The nanobody covered a patch of target surface made of several strands, a short helix and the loops around them. The target was the cell-cycle regulation HIT-like protein from Candidatus Kinetoplastibacterium, possibly a single domain of it.

Target sequence: MNDDCIFCKIIKKDLPAKIVFEDKEFIVFCDKNPIAKLHLLLVTRTHIESLQNISNNDSEWLGRMISIIPKLAIDNGCKDGFRIVSNAGINSGQEVPHLHFHILGGRDLHRKML

Starting nanobody: QVQLVESGGGLVQPGGRLRLSCAASGFDFSLYFMQWYRQSPGTERELVAAITSDGKRTDYGDSVKGRFTISRDNAKTTVYLEMNSLKPEDTATYYCSALRLIPRYWGRGTQVTVSS

The predicted pose of the binder on its target:
Amino acid sequence: MNDDCIFCKIIKKDLPAKIVFEDKEFIVFCDKNPIAKLHLLLVTRTHIESLQNISNNDSEWLGRMISIIPKLAIDNGCKDGFRIVSNAGINSGQEVPHLHFHILGGRDLHRKML
Amino acid sequence: QVQLVESGGGLVQPGGRLRLSCAASGFDFSLYFMQWYRQSPGTERELVAAITSDGKRTDYGDSVKGRFTISRDNAKTTVYLEMNSLKPEDTATYYCSALRLIPRYWGRGTQVTVSS
């Protein structure tokens, strides 16, 4: 846990969030300032800064992380398509230094994102 | 309409300083990640500095670390680049960029020339 990290505070329930899913490894909540009709944040419960800090030894839990996304997207109305984005490092536009995936869905998402 | 307008460039001697400004309009500036890039003729754009939307985290390109400072004033919808100890290799067109996941917006650039 990192006391300066806003995602760690959400995981500890020190800050409010609309939680959509959680288990022992991950938590999913709504982005408070969405850019798409569906905008979820899939976040590791362990404080890991970004994908820059990942190696081949992490492949099993990373597989479990990615495997959550299709059902979340479909259950939230995006069976026809969704996008995932993970910014790694500040130069990519990573705002919070805690590993997360944006899950984005909605009409015309493909055109807006590219 | 989205606009990013850089200003504050000019000619300066080695060792000098400049302050660049980028005034933003047409979007909710307080939600945008801001960056400065620069480009010399015949080169690719390179990242100079970056600042998170709340201003609390910054990062810099290796060649400018310790000499340049990025800051922002969300009330004035402006991002700044303080450039100290300028060197001839800092000569470039400087661009600001705004990013909120997507799309990325670019300014038109301001020229900085460092020569004796």

Every structure and binding effect described here was predicted, and none was measured. Residues are numbered sequentially along each chain, without an antibody numbering scheme. All edits were to the binder, and each variant was compared with the reference, meaning the best design up to that point.

The first variant combined F33->Y in CDR1 with R100->E and I102->K in CDR3. F33 had lain against target I90, G93 and E95, with a backbone hydrogen bond to E95. R100 had touched target N33 and I35 and bonded to the N33 backbone, while I102 had met target M113. Predicted binding was weaker, and the starting design remained the reference. No reliable pose emerged. Reversing one charge and burying another could both have been costly, but the edits could not be separated.

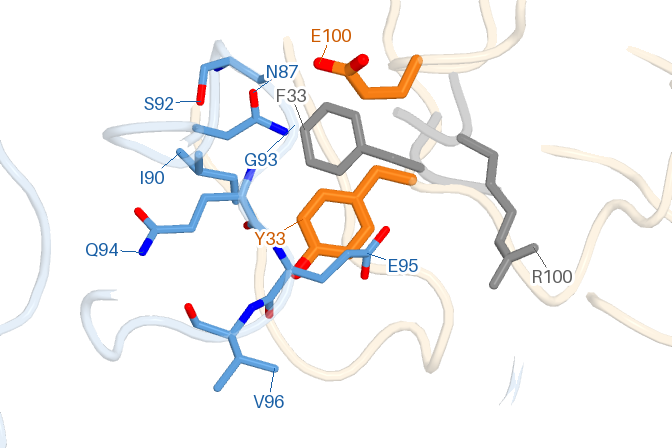
F33->Y and R100->E laid onto the earlier pose near target I90, G93 and E95, with old side chains gray, new ones orange and target residues blue. These views use one predicted model apiece and draw its polar contacts as dashes; the text counts only contacts that most of the models share.

S53->G in CDR2 came with P103->I in CDR3. S53 had hydrogen-bonded to target E95 through both backbone and side chain, whereas P103 had no steady partner. The modelled interaction got stronger, and both edits were carried forward. G53 kept the backbone bond, and I103 reached target I35. Binder R100 gained a salt bridge to target D31, while binder I102 met target K112 and paired backbones with L114. Binder L47 lost target N91, and binder L101 lost target V85 and L104. Removing the proline may have let CDR3 settle differently, though neither edit was tested alone.

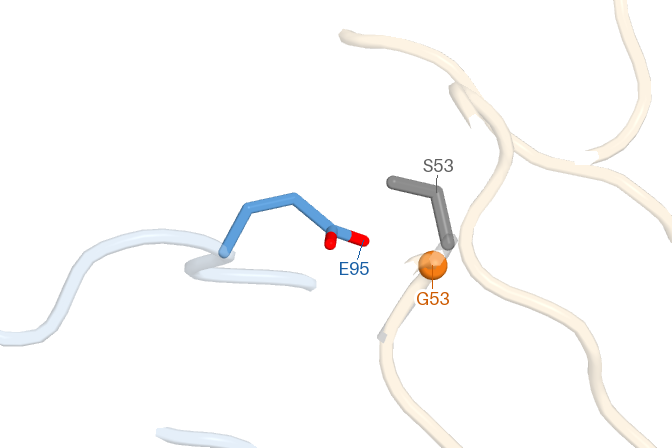
S53->G beside target E95.

Next came L101->N and I102->D in CDR3. L101 had rested on target I35 and H102, and I102 had touched target R83 and K112 while bonding to the L114 backbone. The pair was predicted to destabilize the complex greatly and was dropped. The binder could not be placed with confidence. An aspartate might seem suited to those basic neighbours, but this stretch probably needed nonpolar side chains, since polar groups pay to shed their water.

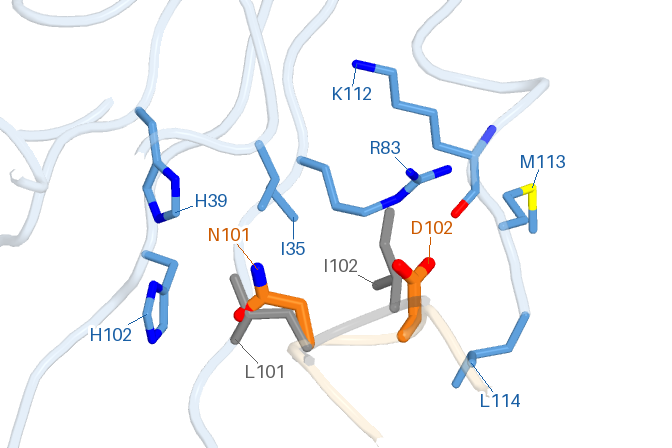
I102->D and L101->N laid onto the earlier pose, near target I35, R83, H102, K112 and L114.

Another variant joined L31->R in CDR1 to I102->Y and R104->F in CDR3. L31 had touched target N33, I102 had sat by target R83, K112 and L114, and R104 had only grazed L114. Predicted binding was far weaker, so the reference stood. With the pose uncertain, crowding by the tyrosine ring was only one possible cause among the three changes.

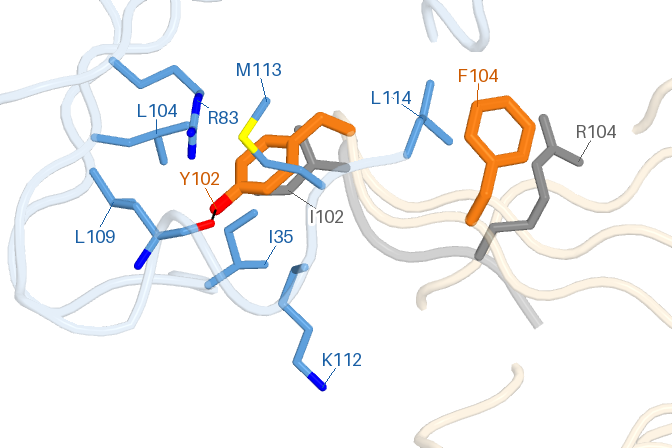
I102->Y and R104->F near target I35, R83, K112 and L114.

R57->W was a single edit in CDR2, where the arginine had lain along target I90 and hydrogen-bonded to the backbone of Q94. This variant was predicted to bind much more weakly and was set aside. It had no dependable pose. A rigid indole presumably could not reproduce the reach and hydrogen bonding of arginine at this loop.

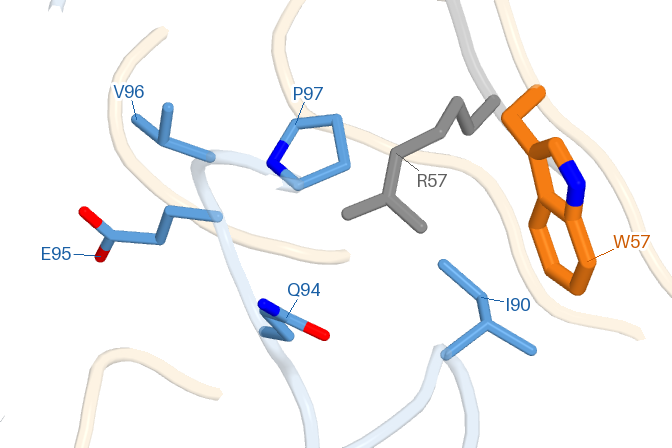
R57->W near target I90, Q94, E95 and P97.

T52->N and R57->T in CDR2 were tried with L101->Y in CDR3. T52 had touched target E95, R57 had engaged target I90 and Q94, and L101 had leaned on target I35 and H102. The modelled interaction got much weaker, and none of the edits was kept. No binding arrangement was well supported. Losing the arginine again may have mattered, as may placing a large ring against the target's strands.

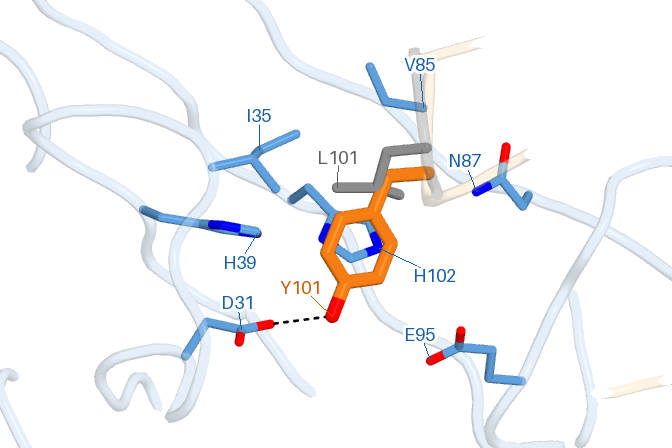
L101->Y among target I35, H39, V85, N87 and H102.

F33->G in CDR1 was paired with D59->N in CDR2. The phenylalanine had covered target I90 and G93, with its backbone bonded to E95, and the aspartate had also touched I90. Together they were predicted to stabilize the complex, and this became the reference. G33 retained the backbone bond, while N59 stayed on I90 and added a hydrogen bond to target N91. Binder A50 and T52 now met I90, and binder L47 regained N91. Removing the ring may have let the helix approach more closely, and a neutral amide may have suited it better than a carboxylate.

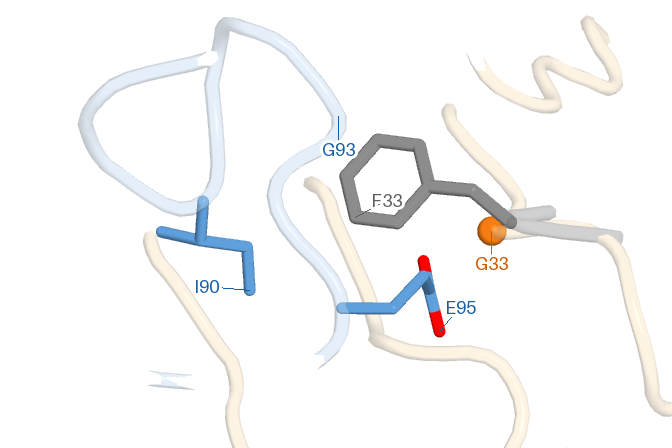
F33->G beside target I90, G93 and E95.

In CDR3, I102->P was combined with I103->V. By then I102 touched target I35, V85 and K112 and still bonded to the L114 backbone, while I103 rested on I35. Predicted binding became far weaker, leaving the reference unchanged. The model gave no trustworthy pose. Proline lacks a backbone NH and restricts the loop, so it may have broken the pairing with L114; the shorter valine could also have contributed.

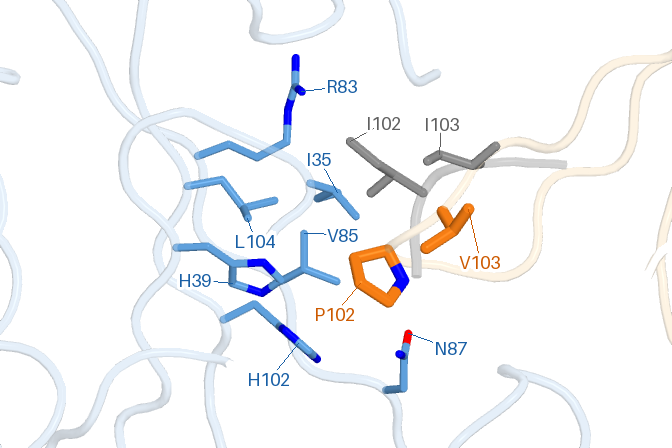
I102->P and I103->V near target I35, R83, V85 and L104.

L101->I changed only the branching of a CDR3 side chain that then contacted target I35, V85, H102 and L104. The variant was predicted to bind more tightly and was adopted. I101 kept I35 and H102 and gained a backbone hydrogen bond to target N87. Elsewhere, binder N59 settled against target N91, and binder R100 left I35. Since the side chain touched fewer residues, the benefit plausibly came from a better-positioned backbone.

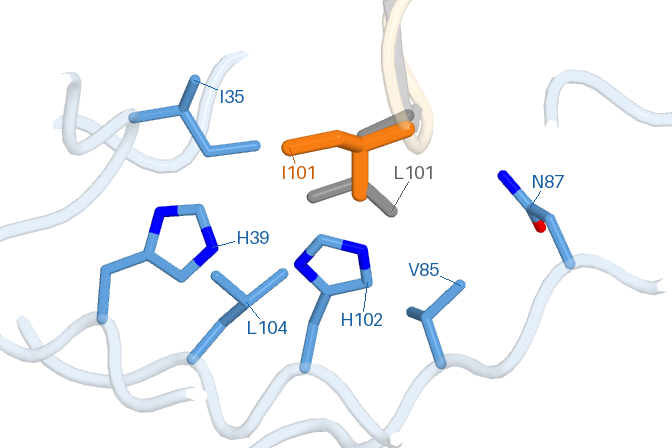
L101->I among target I35, V85, N87, H102 and L104.

R57->K in CDR2, with R100->G and R104->N in CDR3, replaced three arginines. R57 now lay against target P97. R100 held the salt bridge to target D31 and both touched and bonded to N33, while R104 brushed target L114. The edits were predicted to destabilize the complex severely and were discarded. The binder's placement was unresolved. Glycine could supply none of the side-chain interactions of R100, a likely cost, although the other edits may have shared the blame.

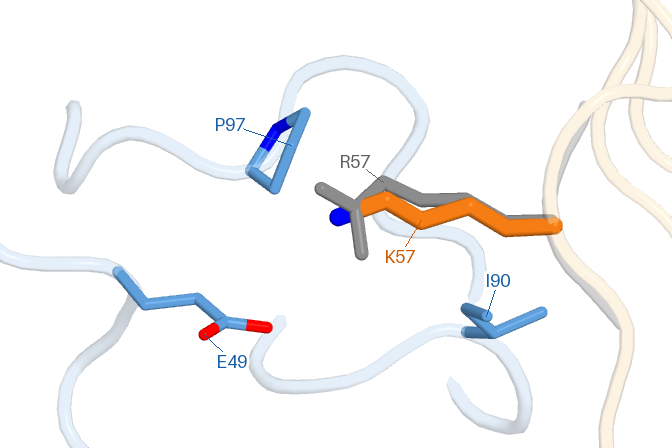
R57->K laid onto the earlier pose, near target E49, I90 and P97.

Three CDR2 edits followed: G53->L, R57->G and T58->S. G53 had bonded to target E95 through its backbone, R57 had contacted target P97, and T58 had skimmed target I90. The modelled interaction got weaker, and the reference was retained. L53 kept the backbone bond and lay against E95, but G57 and S58 only grazed I90. Binder T52 lost E95, N59 no longer rested against target N91, and R100 shifted its packing from target N33 to I35. The missing arginine side chain may have outweighed anything leucine added.

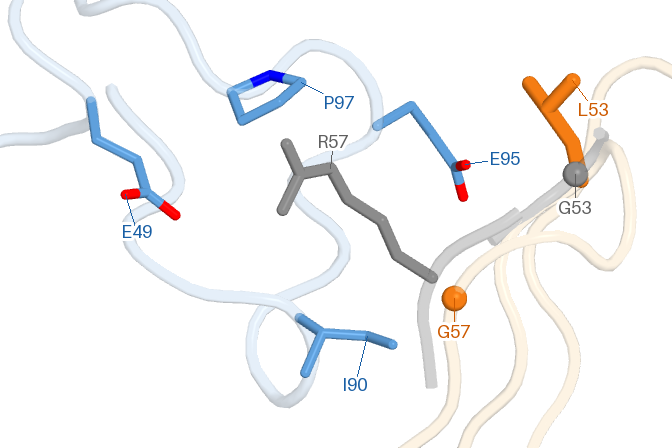
R57->G and G53->L near target E49, I90, E95 and P97.

R104->P altered a CDR3 residue that had made only glancing contact with target L114. Predicted binding was weaker, so the arginine stayed. P104 did sit against L114, and binder R100 reached target I35. However, binder N59, L99 and R100 lost their packing with target N91, G93 and N33, respectively. A closer local contact apparently did not make up for small losses across the interface.

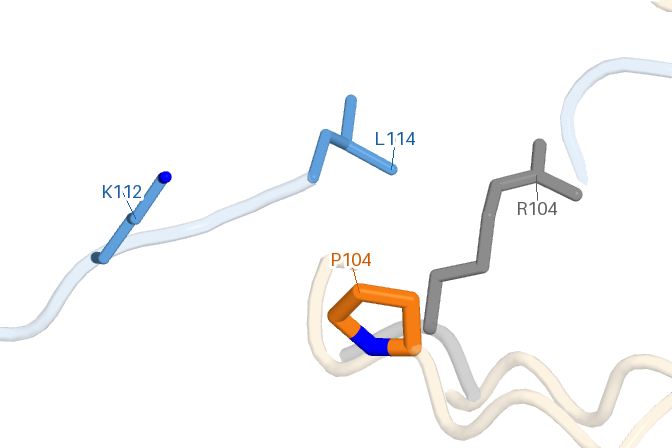
R104->P beside target K112 and L114.

D54->L exchanged a charge for a hydrophobic side chain in CDR2, where the aspartate had scarcely reached target E95. Predicted binding was essentially unchanged, and the edit was not taken up. L54 was just as remote from E95. Binder R104 moved against target L114, while N59 eased away from target N91. Position 54 was probably too peripheral for its chemistry to matter much.

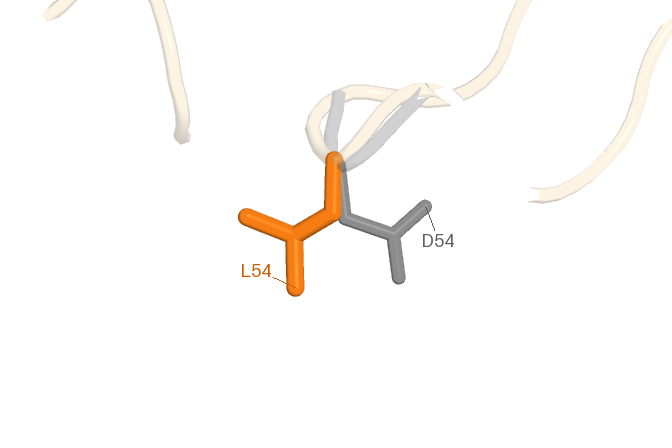
D54->L, with no target residue close enough to be drawn.

G33->S in CDR1 accompanied I101->F in CDR3. G33 had offered a backbone bond to target E95, and I101 had touched target I35 and H102 while bonding to N87. The variant was predicted to bind far more weakly and was not kept. No convincing pose was found. The phenyl ring may have been too bulky for the site, though this variant alone could not clear the serine.

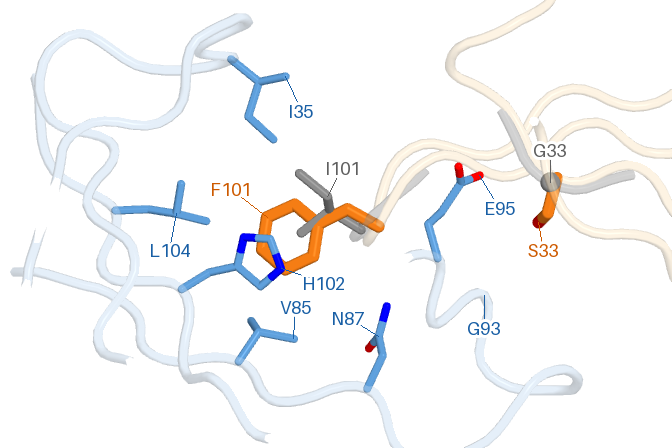
I101->F and G33->S near target I35, V85, N87, E95 and H102.

G33->S was tried again, with T58->Y in CDR2 and Y105->W in CDR3. G33 had its backbone bond to target E95, T58 had lightly touched target I90, and Y105 had no lasting contact. The modelled interaction got stronger, and all three edits entered the reference. S33 kept the bond, Y58 remained marginal, and W105 lay against target K112. Binder Q35 regained a hydrogen bond to the target N91 backbone, although T52 lost I90 and E95, and N59 loosened against N91. The broad indole may have helped by covering the lysine's aliphatic chain, but it was not tested alone. Serine was evidently tolerated, which pointed to I101->F as the problem in the previous variant.

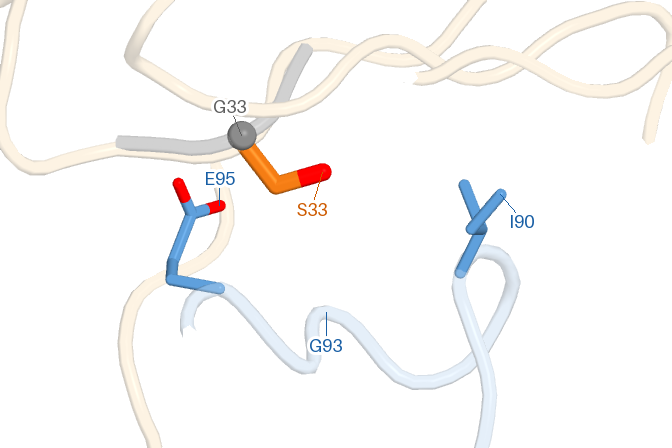
G33->S beside target I90, G93 and E95.

G53->D in CDR2 was coupled with R100->F in CDR3. G53 had bonded to target E95, and R100 had engaged target D31 and N33. Predicted binding was much weaker, and both edits were dropped. The pose could not be established. Aspartate would have brought a negative charge near E95, and phenylalanine could not form the D31 salt bridge, so either could have been responsible.

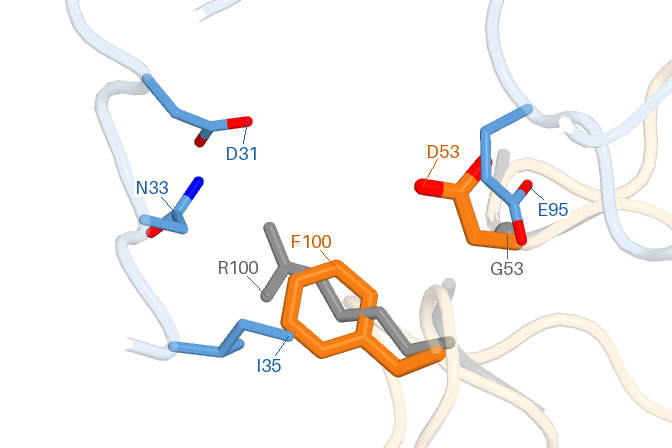
R100->F and G53->D near target D31, N33, I35 and E95.

R104->L edited the CDR3 arginine, which by now rested against target L114. It was predicted to destabilize the complex, and the reference held. The leucine still touched L114, but binder Q35 lost its bond to target N91, R100 lost its packing with target N33, and I102 lost target I35. As with proline, the losses lay elsewhere, and the local contact did not explain the result.

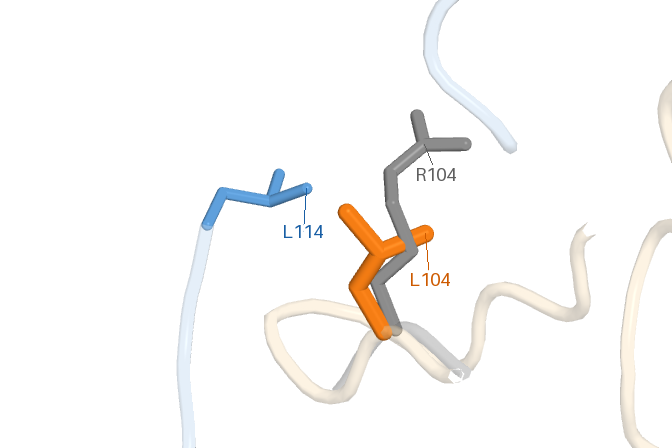
R104->L beside target L114.

The best design overall was the reference that introduced S33, Y58 and W105. Relative to the start it carried F33->S, S53->G, T58->Y, D59->N, L101->I, P103->I and Y105->W. It was predicted to bind far more tightly than the start, with a confidently modelled interface.

Final nanobody: QVQLVESGGGLVQPGGRLRLSCAASGFDFSLYSMQWYRQSPGTERELVAAITGDGKRYNYGDSVKGRFTISRDNAKTTVYLEMNSLKPEDTATYYCSALRIIIRWWGRGTQVTVSS

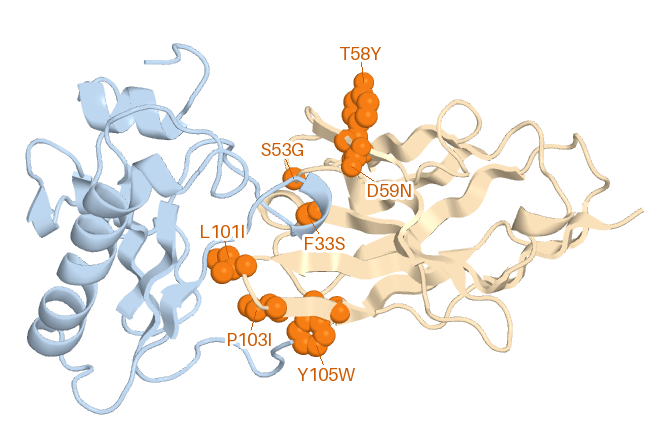
The whole final complex, with the target pale blue, the binder pale orange and side chains that differ from the start as orange spheres.

The predictions favored a binder with compact aliphatic side chains at CDR3 positions 101 to 103, covering target I35, V85 and H102 and leaving the backbone free to bond with N87 and L114. Isoleucine served at all three, with the clearest evidence at 101. Arginine was favored at binder 100, facing target D31 and N33, and at 104, while tryptophan at 105 covered target K112.

Along the target's I90 to P97 stretch, the predictions favored small residues at binder 33 and 53, whose backbones bonded to E95. They also favored arginine at 57, reaching across the loop, and amides at binder 35 and 59, bonding to N91. Binder 54 and 58 had little direct contact. On this evidence, much of it from combined edits, the changes to avoid were polar or aromatic side chains at binder 101 and 102, proline at 102 or 104, an acidic residue at 53, and replacement of the arginines at 57, 100 and 104.